The target is an outer membrane efflux protein from Bacteroidales.

Target sequence: MKWQRENLERSVKMQTDLAMENIHLNVQQISSSSESMRQAEKAHDIMRQSFEIGAASYLDLRDSELALTQSRLAYNQSIYNYLVANCDLELLLGNADLNKYNSTTPAQ

Starting nanobody (both chains numbered sequentially): QVQLQESGGGLVQPGGSLRLSCAASGDNHKMILLGWYRQSPGKQRELVATIYEGNDTYHVYSVKGRFTISRENAKNAWYLQMNSLKPEDTGVYYCHAVKSKDTQSWGQGTQVTVSS

Co-folded model of the target and the binder:
């Protein structure tokens, strides 16, 4: 019984550490996808101006619009992943608190 | 690099209100996700609320309806309005920012204590 509780506590700690690392990685992804989106927005603005003066084709403009749309979707996905990762950590910490609260012997 | 400074913490009775402020300085990069975390005694730091592109917000279930995050871009500042405070809200509150070129920055924390 003590051995099984100690193994559970070690497993929960490891899962918690991984969940926190996952949140950190998601934060990095937010930064990188936001930068990619900003770069795609600038590229699209340049291409639109080029199209307006006849220096770029409609196909060139359409391709830049697709790239911008894809970058916006990636950014939105990164926000979602970050929020989900935080929700997952919250659930994991709730379970860990219940396990600690129910224990008559603190982890050693 | 950006430096974050919290203010507005303190001691308040249950049912009371506080408004936390975070001011950012030293960096001209766009901040794309802003938030508040808290750390209660003996627990891990946890997300409380976040505000991101388009002024979309997220509040964790335990504070939804009581806390409101907001931002003021002209001042490089964001706020956490905390109403109907409970003893469970006691902890150190940290402001948090994610920037387009760096991963993240944290404030030093401000103590919020809710007790009689």
């Amino acid at each position: 019984m003590k051995w099984q509780r100690e193994n559970l506590e070690r497993s929960v700690k490891m899962q918690t550490d991984l969940a926190m690392e996952n949140i950190h990685l998601n934060v990095q992804q937010i930064s990188s996808s936001s930068e990619s989106m900003r770069q795609a927005e600038k590229a699209h603005d340049i291409m639109r101006q080029s199209f307006e003066i006849g220096a770029a084709s409609y196909l060139d403009l359409r391709d830049s619009e697709l790239a911008l749309t894809q970058s916006r979707l990636a950014y939105n996905q990164s926000i979602y992943n970050y929020l989900v990762a935080n929700c997952d950590l919250e659930l994991l910490l709730g379970n860990a608190d219940l396990n600690k609260y129910n224990s008559t012997t603190p982890a050693q | 690099q950006v430096q974050l400074q919290e203010s507005g913490g303190g001691l308040v009775q249950p049912g009371g209100s506080l408004r936390l402020s975070c001011a950012a300085s030293g960096d001209n990069h766009k901040m794309i996700l802003l938030g508040w975390y808290r750390q209660s005694p003996g627990k891990q730091r946890e997300l409380v609320a976040t505000i991101y592109e388009g002024n979309d917000t997220y509040h964790v279930y335990s504070v939804k309806g009581r806390f409101t995050i907001s931002r003021e871009n002209a001042k490089n500042a964001w706020y956490l309005q905390m109403n109907s405070l409970k003893p469970e809200d006691t902890g150190v509150y940290y402001c948090h920012a994610v920037k387009s070129k760096d991963t993240q920055s944290w404030g030093q924390g401000t103590q919020v204590t809710v007790s009689s």

All structures and binding changes here were computed from predicted interfaces, not measured.

## Step 1: E53→S

The binder's E53, in CDR2, rested against target Y75. Between the working design and E53→S, neither was the better predicted binder, so the change was dropped. Serine only grazed target Y75 and N76, and binder Q104 lost its hydrogen bond to target H24. Apparently neither interaction mattered much.

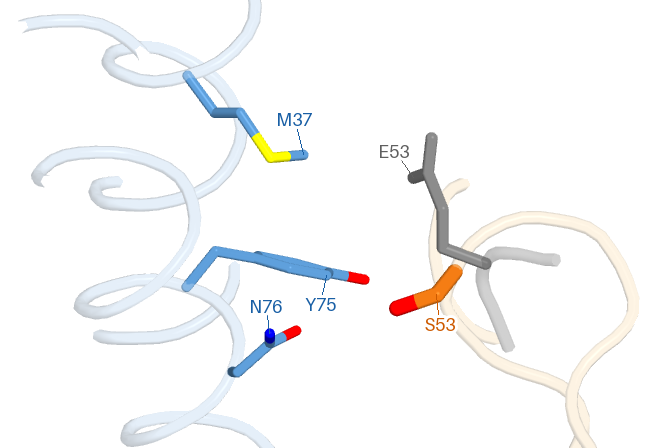
E53→S near target M37, Y75 and N76, with the old side chain gray, the new orange and target residues blue. Only one of the repeated predictions is pictured each time, with dashes for its possible hydrogen bonds; the text goes by what most predictions agree on, which may be fewer bonds.

## Step 2: Y52→S + K101→R

Binder Y52 (CDR2) lay against target I79 and L83, while K101 (CDR3) brushed target E35. The pair was flagged as probably looser than the working design. No reliable pose emerged. Serine would leave that hydrophobic patch uncovered, but either change could have been responsible.

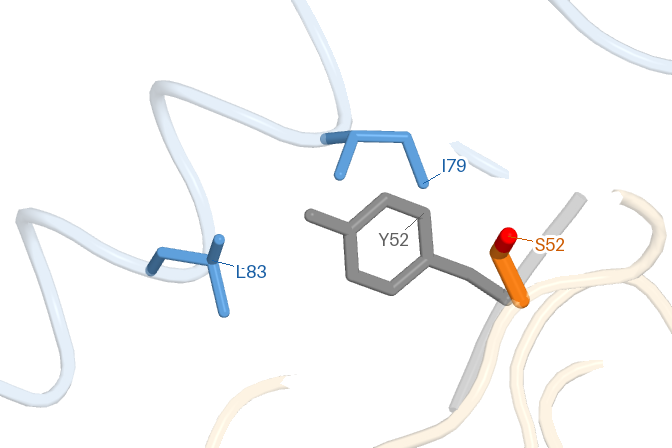
Y52→S overlaid on the earlier pose, with target I79 and L83.

## Step 3: V98→L

In CDR3, binder V98 contacted target V27. Predicted binding under V98→L was impaired, and the nanobody could not be placed with confidence. Leucine is also hydrophobic but branches farther from the backbone, so shape may have been the problem.

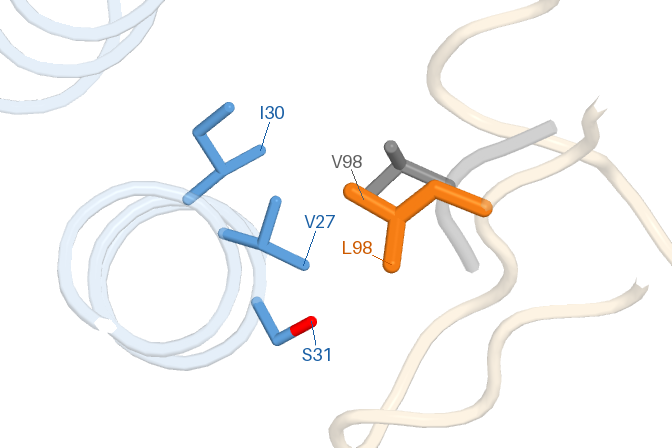
V98→L with target V27, I30 and S31.

## Step 4: Q104→Y

Binder Q104, also in CDR3, hydrogen-bonded to target H24 and leaned on V27. Against the working design, Q104→Y was predicted to bind more weakly. Its pose was uncertain. Since losing the H24 bond had cost little in step 1, the ring's bulk seemed the likelier cause.

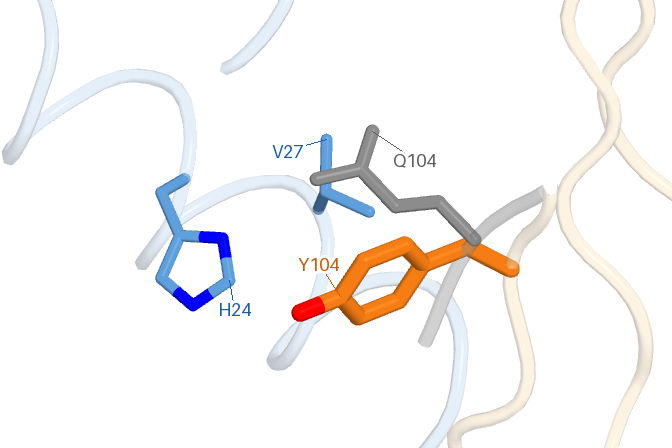
Q104→Y overlaid on the earlier pose, with target H24 and V27.

## Step 5: L33→S

The binder's L33, in CDR1, sat against target Y82. With L33→S, the modelled complex seemed more loosely bound, and no dependable pose was found. A small polar side chain probably could not replace leucine's nonpolar contact with the ring.

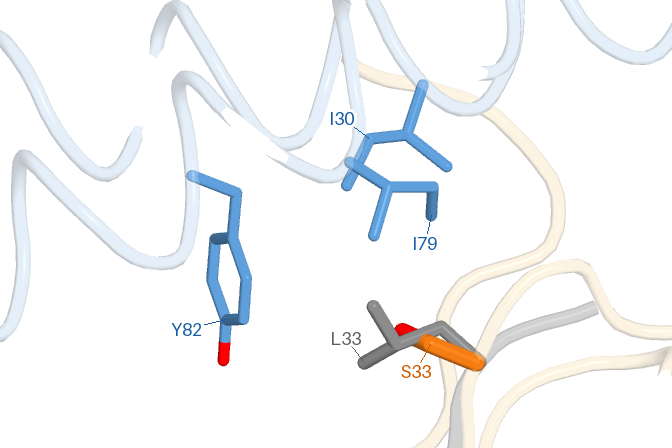
L33→S overlaid on the earlier pose, with target I30, I79 and Y82.

## Step 6: I32→T + T103→I

Binder I32 (CDR1) met target I30 and S34, while T103 (CDR3) just reached target S31. Together, the changes gave a looser predicted binder than the working design. The placement was unresolved. Threonine may have weakened the hydrophobic contact with I30, though neither change was tried alone.

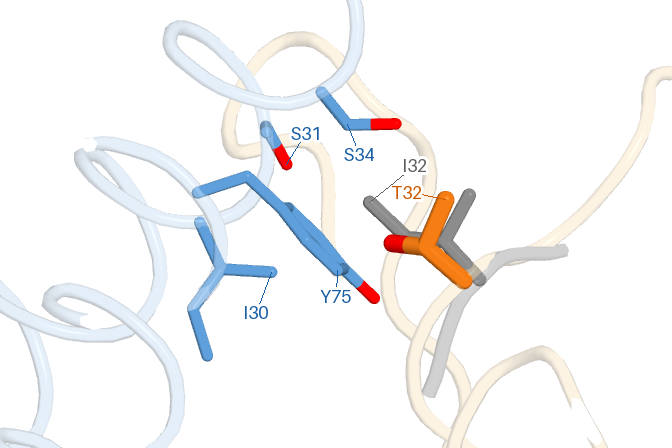
I32→T overlaid on the earlier pose, with target I30, S31, S34 and Y75.

## Step 7: G54→E + D56→F

Neither G54 nor D56, in the binder's CDR2, touched the target consistently. Of the two designs, the variant was the better predicted binder, and it became the working design.

The new side chains made no lasting contact either. Instead, target E90 gained hydrogen bonds to the binder's framework, through the Y61 backbone and both the backbone and side chain of S62. Binder Q44 lost contact with target M20, and Q104 its bond to H24. The loop may have altered how the framework sat, but the effect cannot be assigned to either change.

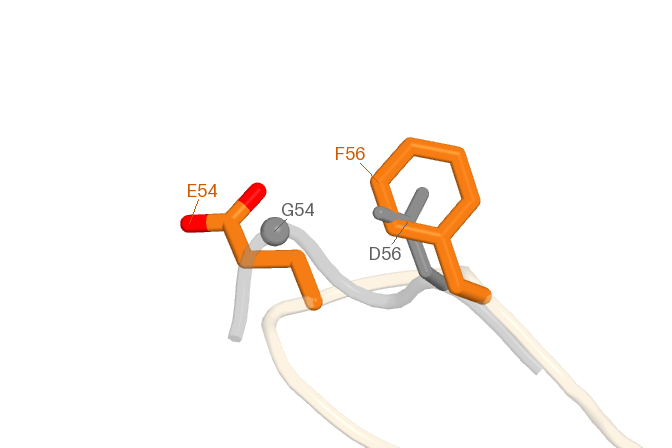
G54→E + D56→F, with no target residue close enough to draw.

## Step 8: V98→I

Binder V98 now touched target V27, I30 and S31. V98→I came out as probably tighter than the working design and was carried forward.

Isoleucine contacted target V27, I30 and Y82. Nearby, binder I32 gained target Y75, and L33 gained I30 and I79. Unlike leucine, tried on the earlier background, isoleucine keeps valine's β-branch while adding a carbon, which plausibly filled out this hydrophobic cluster without disturbing it.

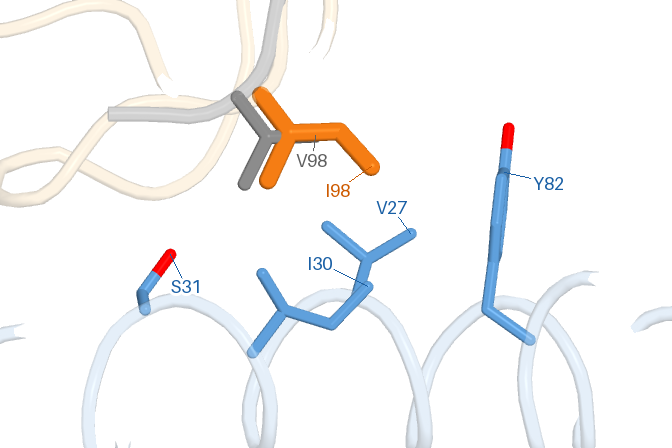
V98→I with target V27, I30, S31 and Y82.

## Step 9: K101→R

Binder K101 had no persistent target contact at this point. Predicted binding under K101→R was severely impaired, with no trustworthy pose. The positive charge was retained, and the contacts do not explain the loss.

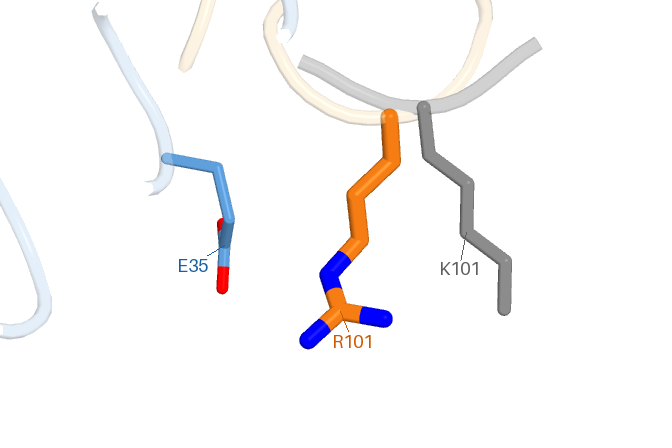
K101→R with target E35.

## Step 10: D102→G

Binder D102, in CDR3, had initially made a backbone hydrogen bond to target S31, but no longer held a regular contact. D102→G was predicted to bind far more weakly than the working design.

Glycine restored that bond, and binder Y58 gained target C87. However, binder L33 lost target I30 and I79, and Y61 lost its bond to E90. A more flexible loop may have unsettled the wider interface.

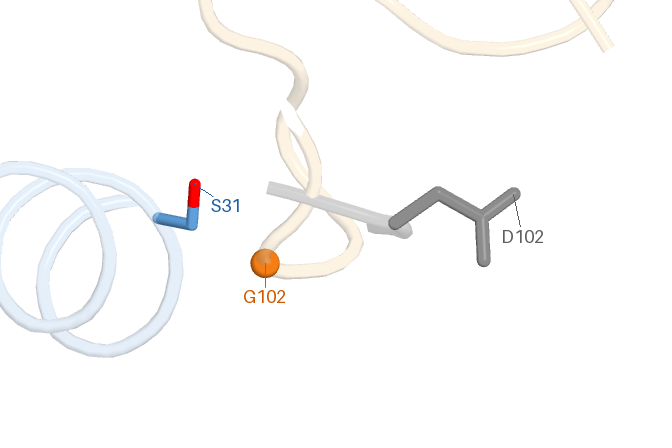
D102→G with target S31, the old binder overlaid on the new pose.

## Step 11: Y52→P + T103→R

Binder Y52 covered target I79 and L83, while T103 lightly touched target V27, Q28 and S31. With both changes, the modelled complex seemed much more loosely bound.

The nanobody adopted a different pose, with proline against target I30 and Y82 and arginine making no consistent contact. Losing the aromatic ring, constraining the backbone or adding a long charged side chain could each have contributed.

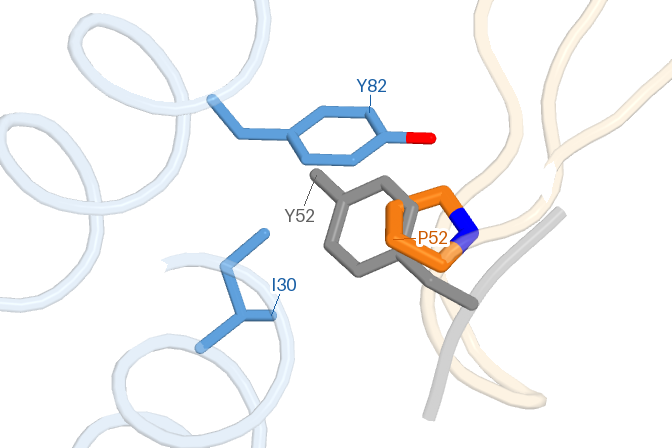
Y52→P with target I30 and Y82, the old binder overlaid on the new pose.

## Step 12: E53→R + K99→L

Binder E53 skimmed target Y75, N76 and I79, and K99 (CDR3) hydrogen-bonded through its backbone to target S31. The resulting variant was a far looser predicted binder than the working design, without a credible pose. Bulk or reversed charge at 53 might have been responsible, but this step could not separate the changes.

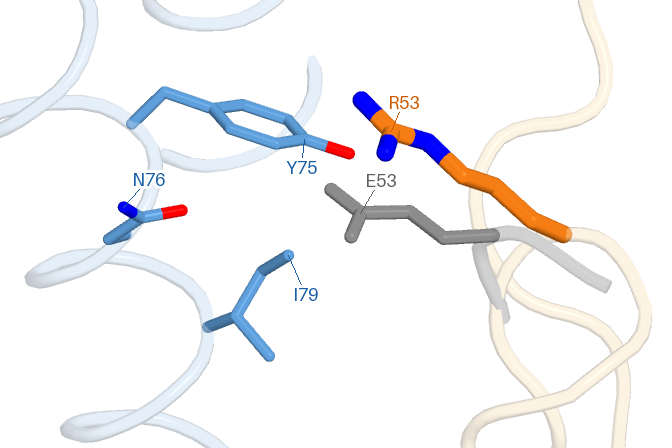
E53→R overlaid on the earlier pose, with target Y75, N76 and I79.

## Step 13: K99→R

Binder K99 reached target S31 through its backbone. Compared with K99→R, the working design was the better predicted binder. Arginine kept both the hydrogen bond and the charge, so the contacts leave the decline unexplained.

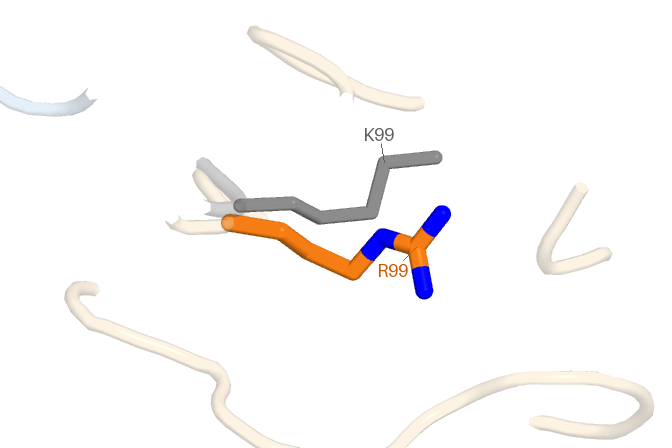
K99→R, with no target residue close enough to draw.

## Step 14: K101→R + D102→G

Neither of these binder CDR3 residues had a stable target contact. The combination was flagged as probably much looser than the working design, and its pose could not be established. Each change had been strongly unfavorable alone, and neither rescued the other, suggesting that the loop's own conformation mattered.

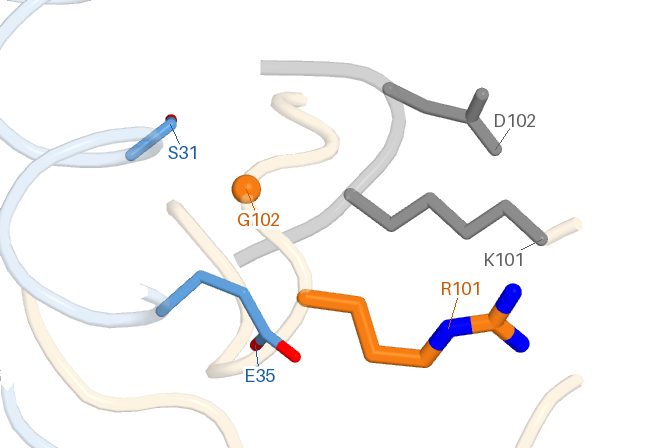
K101→R + D102→G overlaid on the earlier pose, with target S31 and E35.

## Step 15: H29→D + K99→L

Binder H29 (CDR1) made no sustained contact, while K99 had its backbone bond to target S31. Predicted binding under H29→D + K99→L was improved, and this became the working design.

D29 stayed out of regular contact, and L99 kept the bond. Binder S100 gained a backbone hydrogen bond to target S31 and a hydrogen bond to E35, while T103 settled against V27. CDR3 seemed better seated, though neither change could be credited alone. Leucine's acceptability here also pointed toward E53→R as the trouble in step 12.

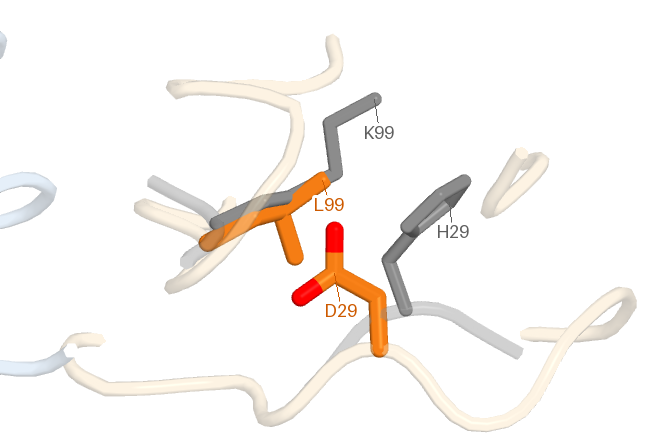
H29→D + K99→L, with no target residue close enough to draw.

## Step 16: Y52→N + T103→N

Binder Y52 still covered target I79 and L83, and T103 now nestled against target V27, Q28 and S31. This variant was predicted to bind far more weakly than the working design.

The pose shifted, with N52 hydrogen-bonding to target Y75 and N103 only grazing S31. Binder K30, I32 and Q44 gained contacts with target R38, S31 and L93, respectively. However, binder L33 lost target I30, and both V60's contact and Y61's bond with target E90 disappeared. The new polar bond probably could not repay the lost nonpolar packing.

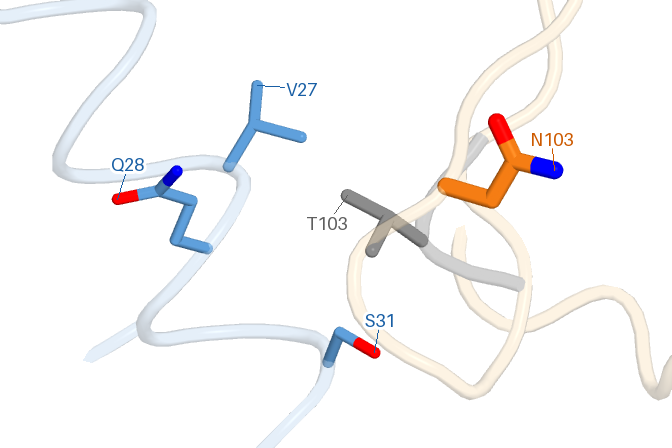
T103→N with target V27, Q28 and S31.

## The final design and what the target wants

The best design came from step 15. It carried H29→D + G54→E + D56→F + V98→I + K99→L and was predicted to bind far better than the start, with moderate confidence in its interface.

Final sequence: QVQLQESGGGLVQPGGSLRLSCAASGDNDKMILLGWYRQSPGKQRELVATIYEENFTYHVYSVKGRFTISRENAKNAWYLQMNSLKPEDTGVYYCHAILSKDTQSWGQGTQVTVSS

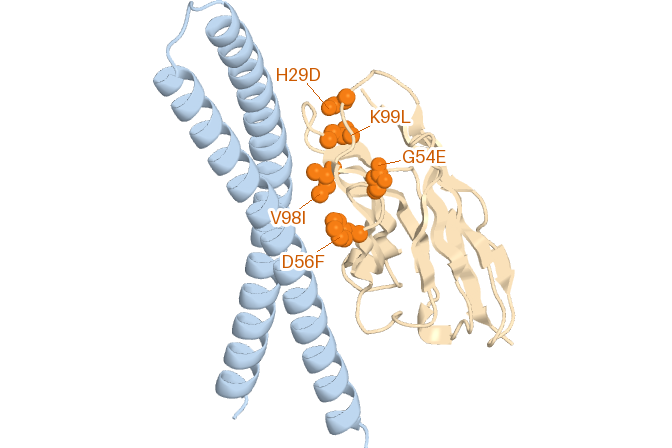
The final complex, with the target pale blue, the binder pale orange and side chains differing from the start as orange spheres.

The predictions favor hydrophobic coverage of the target's helical face at V27, I30, Y75, I79, Y82 and L83. The binder supplied this through aliphatic I32 and L33, β-branched I98 and aromatic Y52 and Y58. Every variant replacing Y52 fared worse, although each carried a second change.

Around that core, the predictions favor polar partners: binder Y37 for target Y82, K43 for D97, the Y61 backbone and S62 for E90, the L99 and S100 backbones for S31, and S100 for E35. They also favor keeping K101 and D102, despite their lack of lasting contacts, and the paired changes at 54 and 56 and at 29 and 99. They argue against serine at 33, leucine at 98, arginine at 99 or 101, glycine at 102 and tyrosine at 104.